The target was a Cnu family protein from Enterobacteriaceae.

Target sequence: MTALDYLMKFRKISSSESLEKLFDHLNYTLTDNNELMNMYRAADHRRAELVSGGRLFDLGCVPKSVWRYVL

Starting antibody Fv, with the heavy (H:) and light (L:) chains each numbered sequentially: VH: QVQLQQSGPELVKPGVSVKISCKASGYSFTFLYAYWVKQRPGQGLEWIGWINLYADDTKYNEKFKGKATLTADTSSSTASMQLSSLTSEDSAVYFCARAVFRYFQYWGQGTSVTVSS VL: DIVLTQSPASLAVSLGQRATISCRASESLLYGGYNVLNWYQQKPGQPPKLLIYRASILKSGIPARFSGSGSRTDFTLTINPVEADDVATYYCQQLKNSPATFGSGTKLEIK

Modelled complex:
């Protein structure tokens, strides 16, 4: 799956708690490094959207100022 | 496979500076933090600081302000730490780590710095 | 800064027995419904290795004899049964707040 594919899965979730539960499941079950990196990129992107009040950004287009709030 | 490769060991005299590099190979983490950790012989782990590769933002443990300077080159996925005005107290192994989300899953092999006269 | 008080400083355990390591935080590590408390194993000459994150989630590839428990300020790493390969120093670490801080470490030995 691509980073966009994972992002679309994460976008079905509107709370940080539910996002992190899905992230933990995928982090435990995925063993392929390419899949993990795609999933991580998407998860961080979705975290950025949620700290922005749920505003959607195109993949790779999150503003630098938002990243300060993703720890 | 993702690997963090650090630059090699340094043996230096007091008062000089050294620069330690940490390169992610195999992948580009487009928004990873690069964390730096100090470990003196027989001692625990001590956080130095971090750099956010996408926000162009840094934060230092107050103890290391003026001692450590963190930089990064996103095009090469390389983070660097410069340690200045070295003393024997700076003799340690220095690790870089990449946080996935609030935990350090990926660690460099460590860089030994030895300061001796 | 969040202080992590780790105990004991050293622990000698017989093969096949249970080891229990405690970590207590100076404030709650709860963030967004999970505890930002991680456990690492470090062997001499090696970088730390992640065992457990978010207090209780076992990292993929880590043996199930490692487990983590606890919430808010009181956390435990359990190794059961202890094997010879487990001789190492164990650290708890928080990243709820910057700066990240570590416990002082627990050295596990086989007696």
């Amino acid at each position: 799956m691509t980073a966009l594919d994972y992002l679309m899965k994460f976008r079905k979730i509107s709370s940080s708690e539910s996002l992190e539960k899905l992230f933990d499941h995928l982090n435990y079950t995925l063993t392929d490094n390419n899949e993990l990196m795609n999933m991580y990129r998407a998860a961080d992107h979705r975290r950025a959207e949620l700290v922005s009040g749920g505003r959607l950004f195109d993949l790779g287009c999150v503003p630098k100022s938002v990243w300060r709030y993703v720890l | 496979q993702v690997q963090l490769q650090q630059s090699g060991p340094e043996l230096v005299k007091p008062g000089v500076s050294v620069k330690i590099s940490c390169k992610a190979s195999g992948y580009s983490f487009t928004f990873l933090y690069a964390y730096w950790v100090k470990q003196r012989p027989g001692q625990g782990l001590e956080w130095i600081g971090w750099i956010n590769l996408y926000a162009d933002d840094t934060k230092y443990n107050e103890k290391f302000k003026g001692k450590a300077t963190l930089t990064a080159d996103t095009s090469s996925s390389t983070a660097s730490m410069q340690l200045s005005s070295l003393t024997s107290e700076d003799s340690a192994v220095y690790f870089c780590a990449r946080a996935v989300f609030r935990y350090f899953q990926y660690w460099g092999q460590g860089t030994s710095v030895t300061v001796s006269s | 800064d969040i202080v992590l008080t780790q105990s004991p400083a050293s622990l000698a355990v017989s093969l096949g027995q249970r080891a229990t390591i405690s970590c207590r935080a100076s404030e709650s590590l709860l963030y967004g419904g999970y505890n930002v408390l991680n456990w690492y194993q470090q062997k001499p000459g090696q970088p730390p290795k992640l065992l457990i994150y978010r207090a209780s989630i076992l990292k993929s590839g880590i043996p199930a004899r490692f487990s983590g428990s606890g919430s808010r300020t009181d956390f435990t790493l359990t190794i059961n049964p202890v094997e010879a390969d487990d001789v190492a120093t164990y650290y708890c670490q928080q990243l709820k707040n910057s700066p990240a801080t570590f416990g002082s470490g627990t050295k596990l030995e086989i007696k």

All structures and binding changes here came from computational predictions, with nothing measured at the bench.

The first mutant combined H:A55H, H:F101Y and H:Q105H, and was predicted to destabilize the complex. In the parent, H:Ala55 in CDR-H2 lay against target Trp67 and Arg68, H:Phe101 in CDR-H3 met target Glu20, Arg47 and Leu71, and H:Gln105 had no lasting contact. Histidine may have crowded the space alanine occupied, but the mutant could not be placed reliably, leaving the cause open.

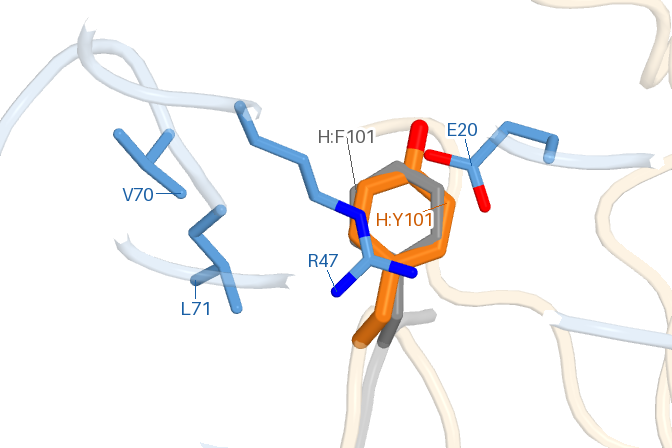
H:F101Y beside target Glu20, Arg47, Val70 and Leu71, with the old side chain gray, the new one orange and target residues blue. These views use one predicted model apiece and draw its polar contacts as dashes; only those that persist from model to model count as bonds in the text.

H:T30R with H:Y35E was predicted to destabilize the complex severely. Both sites were in CDR-H1, where H:Thr30 only grazed target Arg41 and H:Tyr35 made no consistent contact. No dependable pose emerged. An arginine might have repelled target Arg41, or a glutamate might have upset the antibody's own packing.

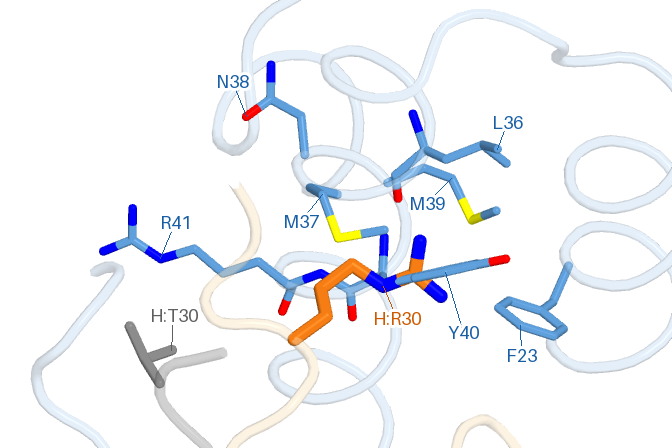
H:T30R laid onto the parent's pose, near target Met37, Tyr40 and Arg41.

Next came H:Y35W, H:Y106E and L:S60A, together predicted to destabilize the complex. H:Tyr106 in CDR-H3 had rested on target Met37 and Tyr40, a largely nonpolar patch that would seem a poor home for glutamate. H:Tyr35 had no regular partner, and L:Ser60 in CDR-L2 only brushed target Asn27 and Tyr28. The new contacts were too uncertain to read.

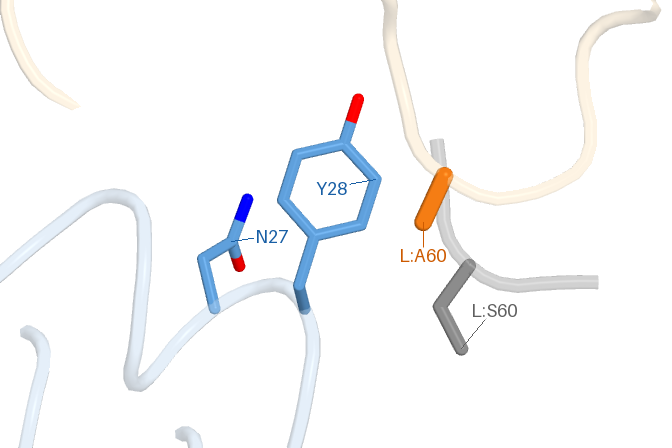
L:S60A near target Asn27 and Tyr28.

For H:T30H, H:Y33F and L:Y53W, the prediction was a less stable complex. H:Thr30 had been peripheral, but H:Tyr33 in CDR-H1 had hydrogen-bonded to the backbone of target Val70, and the framework residue L:Tyr53 to target Asn27. Both replacements stayed aromatic while giving up a hydroxyl. That was a plausible cost, though there was no trustworthy pose to confirm it.

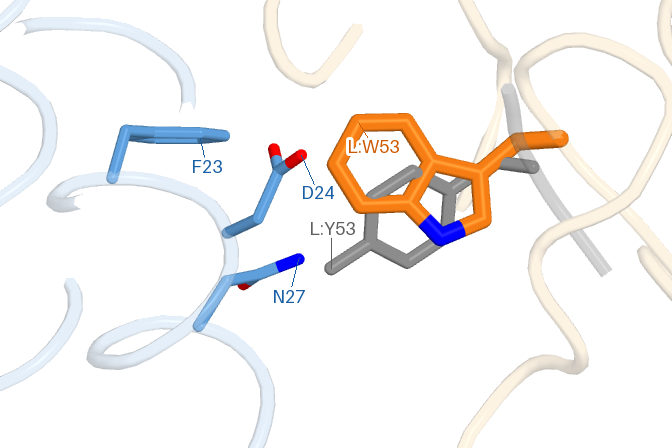
L:Y53W beside target Phe23, Asp24 and Asn27.

Pairing H:Y27F with H:V100H was predicted to destabilize the complex. H:Tyr27 in CDR-H1 had leaned on target Asn33 and Met37 and hydrogen-bonded to target Asn34, while H:Val100 in CDR-H3 sat against target Phe23 and Tyr40. The mutant's placement was unclear, but a larger, more polar histidine may have fitted poorly against those two rings.

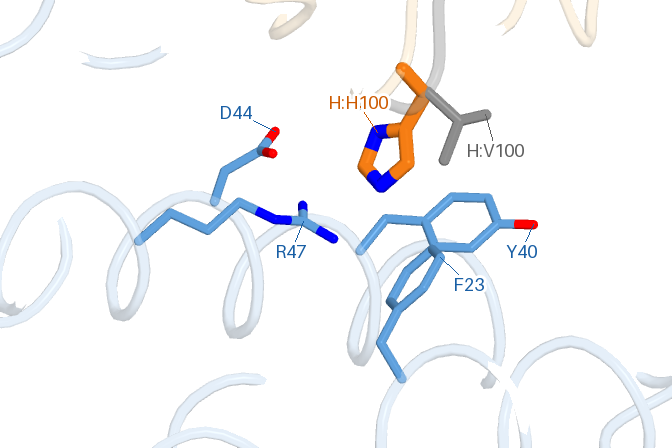
H:V100H among target Phe23, Tyr40, Asp44 and Arg47.

The CDR-H3 edits H:R102A and H:Y103D brought a large predicted destabilization. H:Arg102 had lain along the target's last residue, Leu71, and hydrogen-bonded to its backbone, while H:Tyr103 skimmed target Phe23. Stripping the arginine and adding an acid could have weakened the hold on the negatively charged C-terminus, although no reliable structure was available to show it.

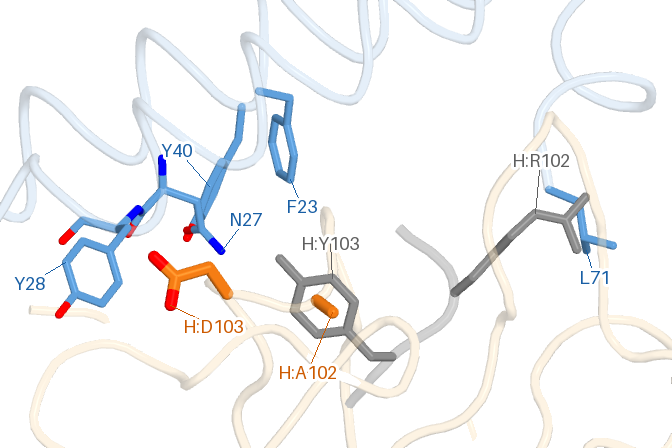
H:R102A and H:Y103D laid onto the parent's pose, with target Phe23, Asn27 and Leu71.

A mutant carrying H:Y27L, H:Y33G and H:Y54W was predicted to destabilize the complex. It replaced the tyrosines that had hydrogen-bonded to target Asn34 and Val70, along with H:Tyr54 in CDR-H2, which had contacted target Trp67. Neither leucine nor glycine offered a side-chain hydrogen bond, but with the pose unresolved, no single edit could be blamed.

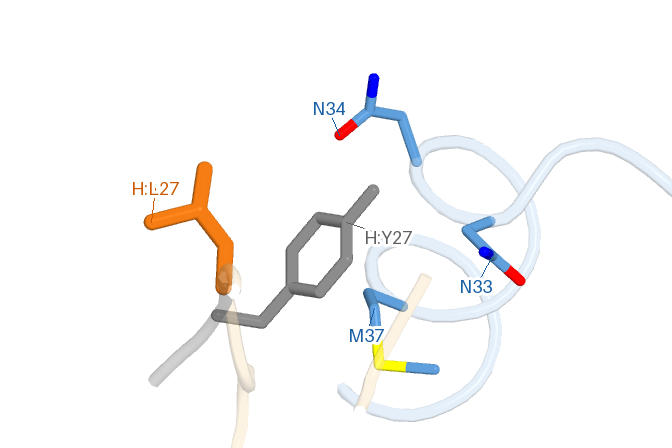
H:Y27L laid onto the parent's pose, beside target Asn33, Asn34 and Met37.

H:Y54R with L:I57T was predicted to stabilize the complex, and this mutant became the parent. H:Arg54 kept the contact with target Trp67 and added a salt bridge to target Asp44. Arginine's long side chain can lie along a ring while its tip reaches an acid, which probably suited this spot. In CDR-L2, L:Thr57 made lighter contact with target Asp24 than isoleucine had. Elsewhere, H:Phe29 picked up target Tyr40 and Arg41, and H:Arg102 lost its hydrogen bond to target Leu71. The salt bridge was the most obvious gain, but the two edits were not separated.

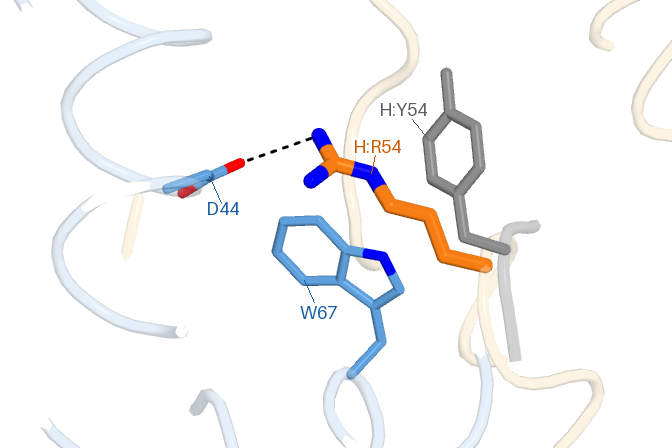
H:Y54R with target Asp44 and Trp67.

On that parent, H:Y33Q plus H:F101M was predicted to destabilize the complex. H:Gln33 lost tyrosine's hydrogen bond to target Val70 and only grazed target Leu71. H:Met101 still met target Glu20 and Arg47, but traded close packing on Leu71 for a backbone-to-backbone hydrogen bond. The antibody shifted, and H:Phe31 came off target Met37. Two flexible side chains may have held the target's tail less well than two rings.

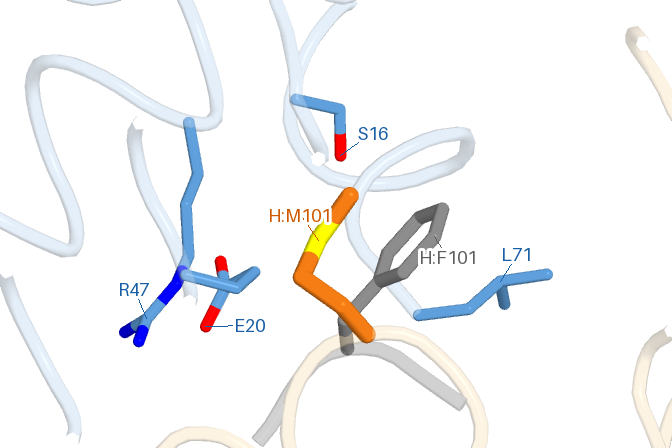
H:F101M near target Ser16, Glu20, Arg47 and Leu71, with the parent laid onto the new pose.

Combining H:L32P, H:Y33K and L:Y31R gave a predicted loss of stability. H:Leu32 in CDR-H1 had nestled against target Trp67 and Val70, whereas proline only brushed target Asp44. H:Lys33 lost the hydrogen bond to target Val70 and the contact with Leu71, and H:Asn52 lost its bond to the backbone of target Trp67. L:Arg31 in CDR-L1 stayed as marginal to target Leu71 as tyrosine had been. The trouble therefore seemed to lie in CDR-H1.

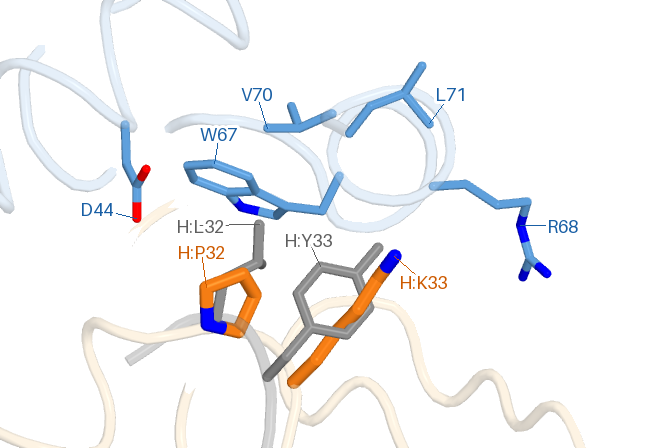
H:L32P and H:Y33K near target Asp44, Trp67, Val70 and Leu71.

H:F101Y together with L:R54D was predicted to destabilize the complex. L:Arg54 in CDR-L2 had formed salt bridges with target Glu20 and Asp24, despite sitting close to target Arg47. Aspartate lost them, as might be expected of an acid facing acids. The pose moved, and H:Tyr101 met target Ser16 and Glu20 while losing Arg47 and Leu71. The charge reversal was the likelier culprit.

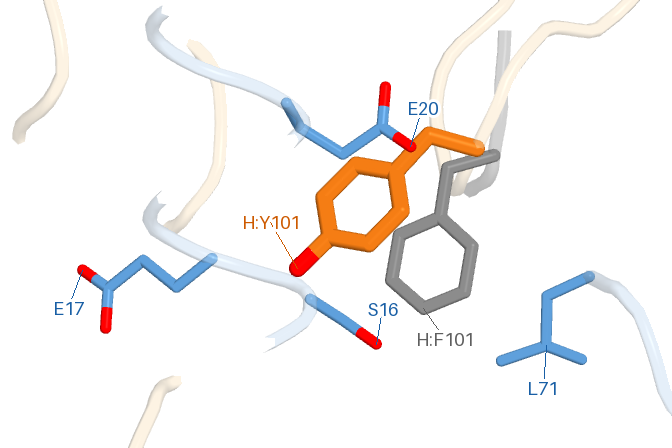
H:F101Y near target Ser16, Glu17, Glu20 and Leu71, with the parent laid onto the new pose.

With H:L32F and H:Y106V, the complex was predicted to be less stable. H:Phe32 did not keep leucine's contacts with target Trp67 and Val70, and the shorter H:Val106 no longer reached target Met37. The antibody shifted, also pulling H:Val2 and H:Phe31 off Met37. A new salt bridge from H:Arg98 to target Asp44 apparently did not compensate.

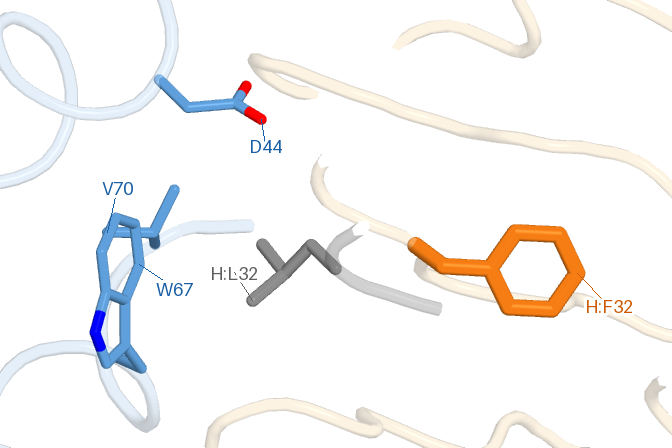
H:L32F near target Asp44, Trp67 and Val70.

H:R54S and H:V100Q were predicted to destabilize the complex sharply. Serine could not supply H:Arg54's salt bridge to target Asp44, and was probably too short to cover Trp67. Glutamine put a polar group where H:Val100 had met target Phe23 and Tyr40. Either change could have mattered, and the mutant had no well-defined pose.

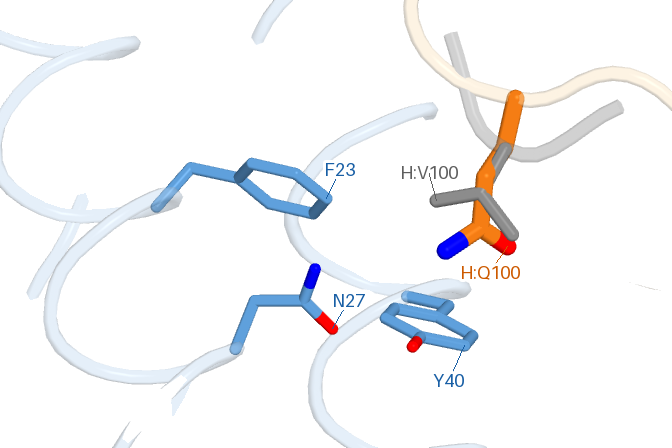
H:V100Q laid onto the parent's pose, with target Phe23, Asn27 and Tyr40.

The combination of H:R102W, L:R54H and L:S60F was predicted to destabilize the complex. H:Trp102 kept the contact with target Leu71. L:Phe60 gave up serine's hydrogen bond to the backbone of target Tyr28, but spread across Asp24, His25 and Tyr28 and bonded to Asp24 through its own backbone. L:His54, however, lost the salt bridges to target Glu20 and Asp24, and the pose shifted. The extra packing apparently could not replace that charge pairing.

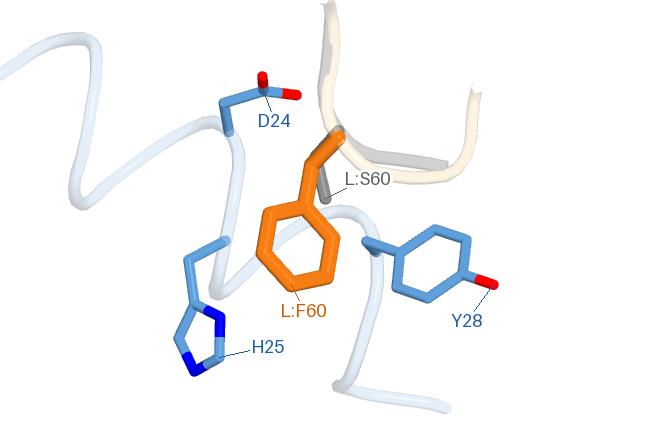
L:S60F against target Asp24, His25 and Tyr28, with the parent laid onto the new pose.

H:L32G with H:F101Y was predicted to stabilize the complex, and both edits were carried forward. H:Tyr101 retained target Glu20, Arg47 and Leu71 and added Val70; a ring with a polar tip plausibly suited this mix of charged and nonpolar neighbors. H:Gly32 gave up leucine's contacts, and H:Phe29 left target Tyr40 and Arg41. Meanwhile H:Arg102 formed a backbone-to-backbone hydrogen bond with target Leu71, H:Asp56 reached target Lys64, and H:Tyr33 moved its hydrogen bond from target Val70 to Arg68. H:F101Y had appeared in two less stable mutants, so its accompanying edits evidently mattered.

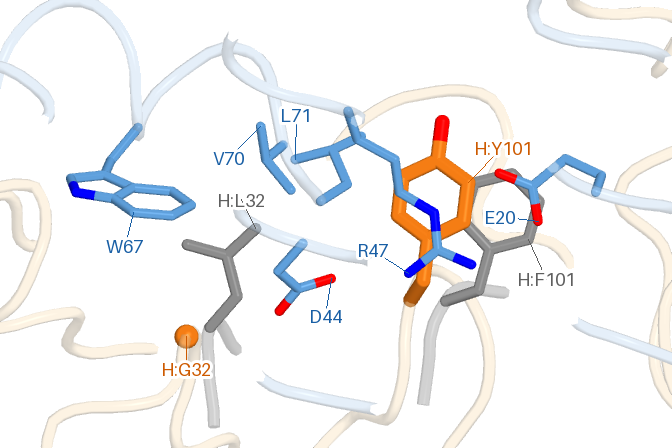
H:L32G and H:F101Y among target Glu20, Arg47, Trp67, Val70 and Leu71.

In CDR-H1, H:F31L, H:G32L and H:Y33H were together predicted to stabilize the complex, giving a new parent. H:Leu31 touched target Met37, Tyr40 and Arg41, where phenylalanine had reached only Arg41. H:His33 kept the contact with target Leu71 and hydrogen-bonded to the backbone of Val70 instead of Arg68. Like tyrosine, it offered both a ring and a hydrogen-bond donor. The restored H:Leu32 made no lasting contact, so the interface did not explain its role. H:Trp50, H:Asn52 and H:Tyr106 also gained contacts with target Leu71, Trp67 and Met37, respectively, while H:Tyr101 let go of Leu71.

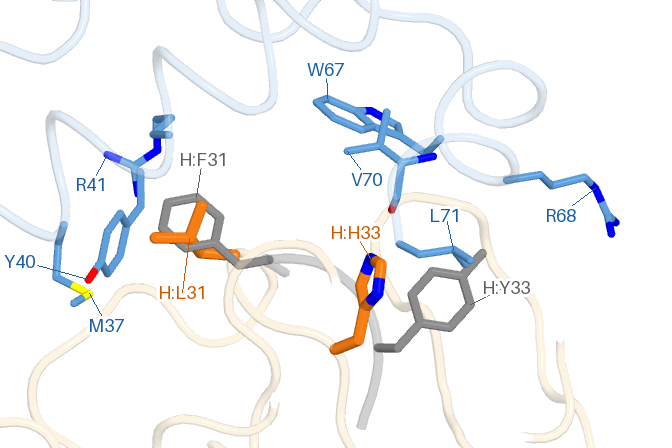
H:F31L and H:Y33H with target Met37, Tyr40, Arg41, Val70 and Leu71.

A large destabilization was predicted for H:L31I, H:R102Y and H:Y103M. In the parent, H:Leu31 had spanned target Met37, Tyr40 and Arg41, H:Arg102 had held target Leu71, and H:Tyr103 had hydrogen-bonded to target Asn27. Methionine lacked the hydroxyl for that bond, tyrosine removed a positive charge near the target's C-terminus, and isoleucine branched closer to the backbone. Without a reliable pose, these remained possible explanations only.

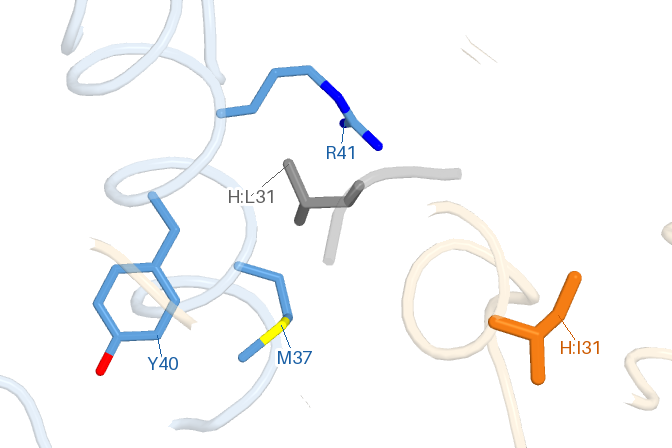
H:L31I laid onto the parent's pose, beside target Met37, Tyr40 and Arg41.

The best design overall was the parent left by the three CDR-H1 edits. It differed from the start by H:F31L, H:Y33H, H:Y54R, H:F101Y and L:I57T, and was predicted to form a far more stable complex, with a confidently modelled interface.

Final sequences: VH: QVQLQQSGPELVKPGVSVKISCKASGYSFTLLHAYWVKQRPGQGLEWIGWINLRADDTKYNEKFKGKATLTADTSSSTASMQLSSLTSEDSAVYFCARAVYRYFQYWGQGTSVTVSS VL: DIVLTQSPASLAVSLGQRATISCRASESLLYGGYNVLNWYQQKPGQPPKLLIYRASTLKSGIPARFSGSGSRTDFTLTINPVEADDVATYYCQQLKNSPATFGSGTKLEIK

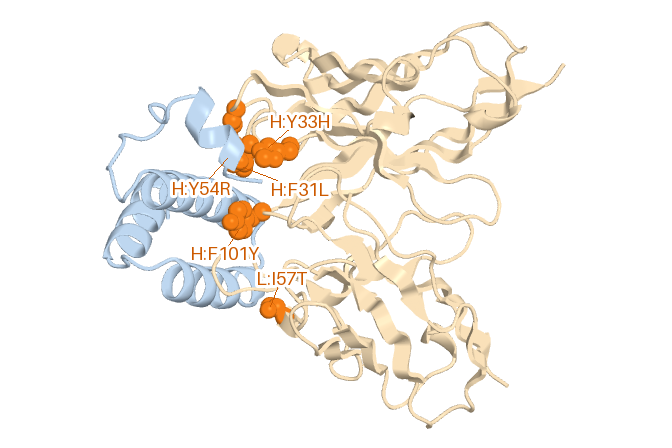
The whole final complex, with the target pale blue, the antibody pale orange and the side chains that differ from the start as orange spheres.

Taken together, and allowing that no edit was tested alone, the predictions favored matching the target's charges. That meant H:Arg54 against target Asp44 and Trp67, L:Arg54 against target Glu20 and Asp24, and H:Asp57 opposite target Arg68. Around target Met37 and Tyr40, they favored nonpolar or aromatic side chains: H:Leu31, H:Val100, H:Tyr27 and H:Tyr106. The target's Val70–Leu71 tail was best served by packing combined with hydrogen bonds to its backbone, from H:His33 and H:Arg102, with H:Tyr101 alongside. H:Tyr103 and L:Tyr53 supplied hydrogen bonds to target Asn27.

The predictions argued against replacing those arginines, putting polar side chains at H:100, removing the ring at H:106, or leaving H:33 without both a ring and a donor. Mutants that shifted the pose also came out less stable, even when they picked up new contacts along the way.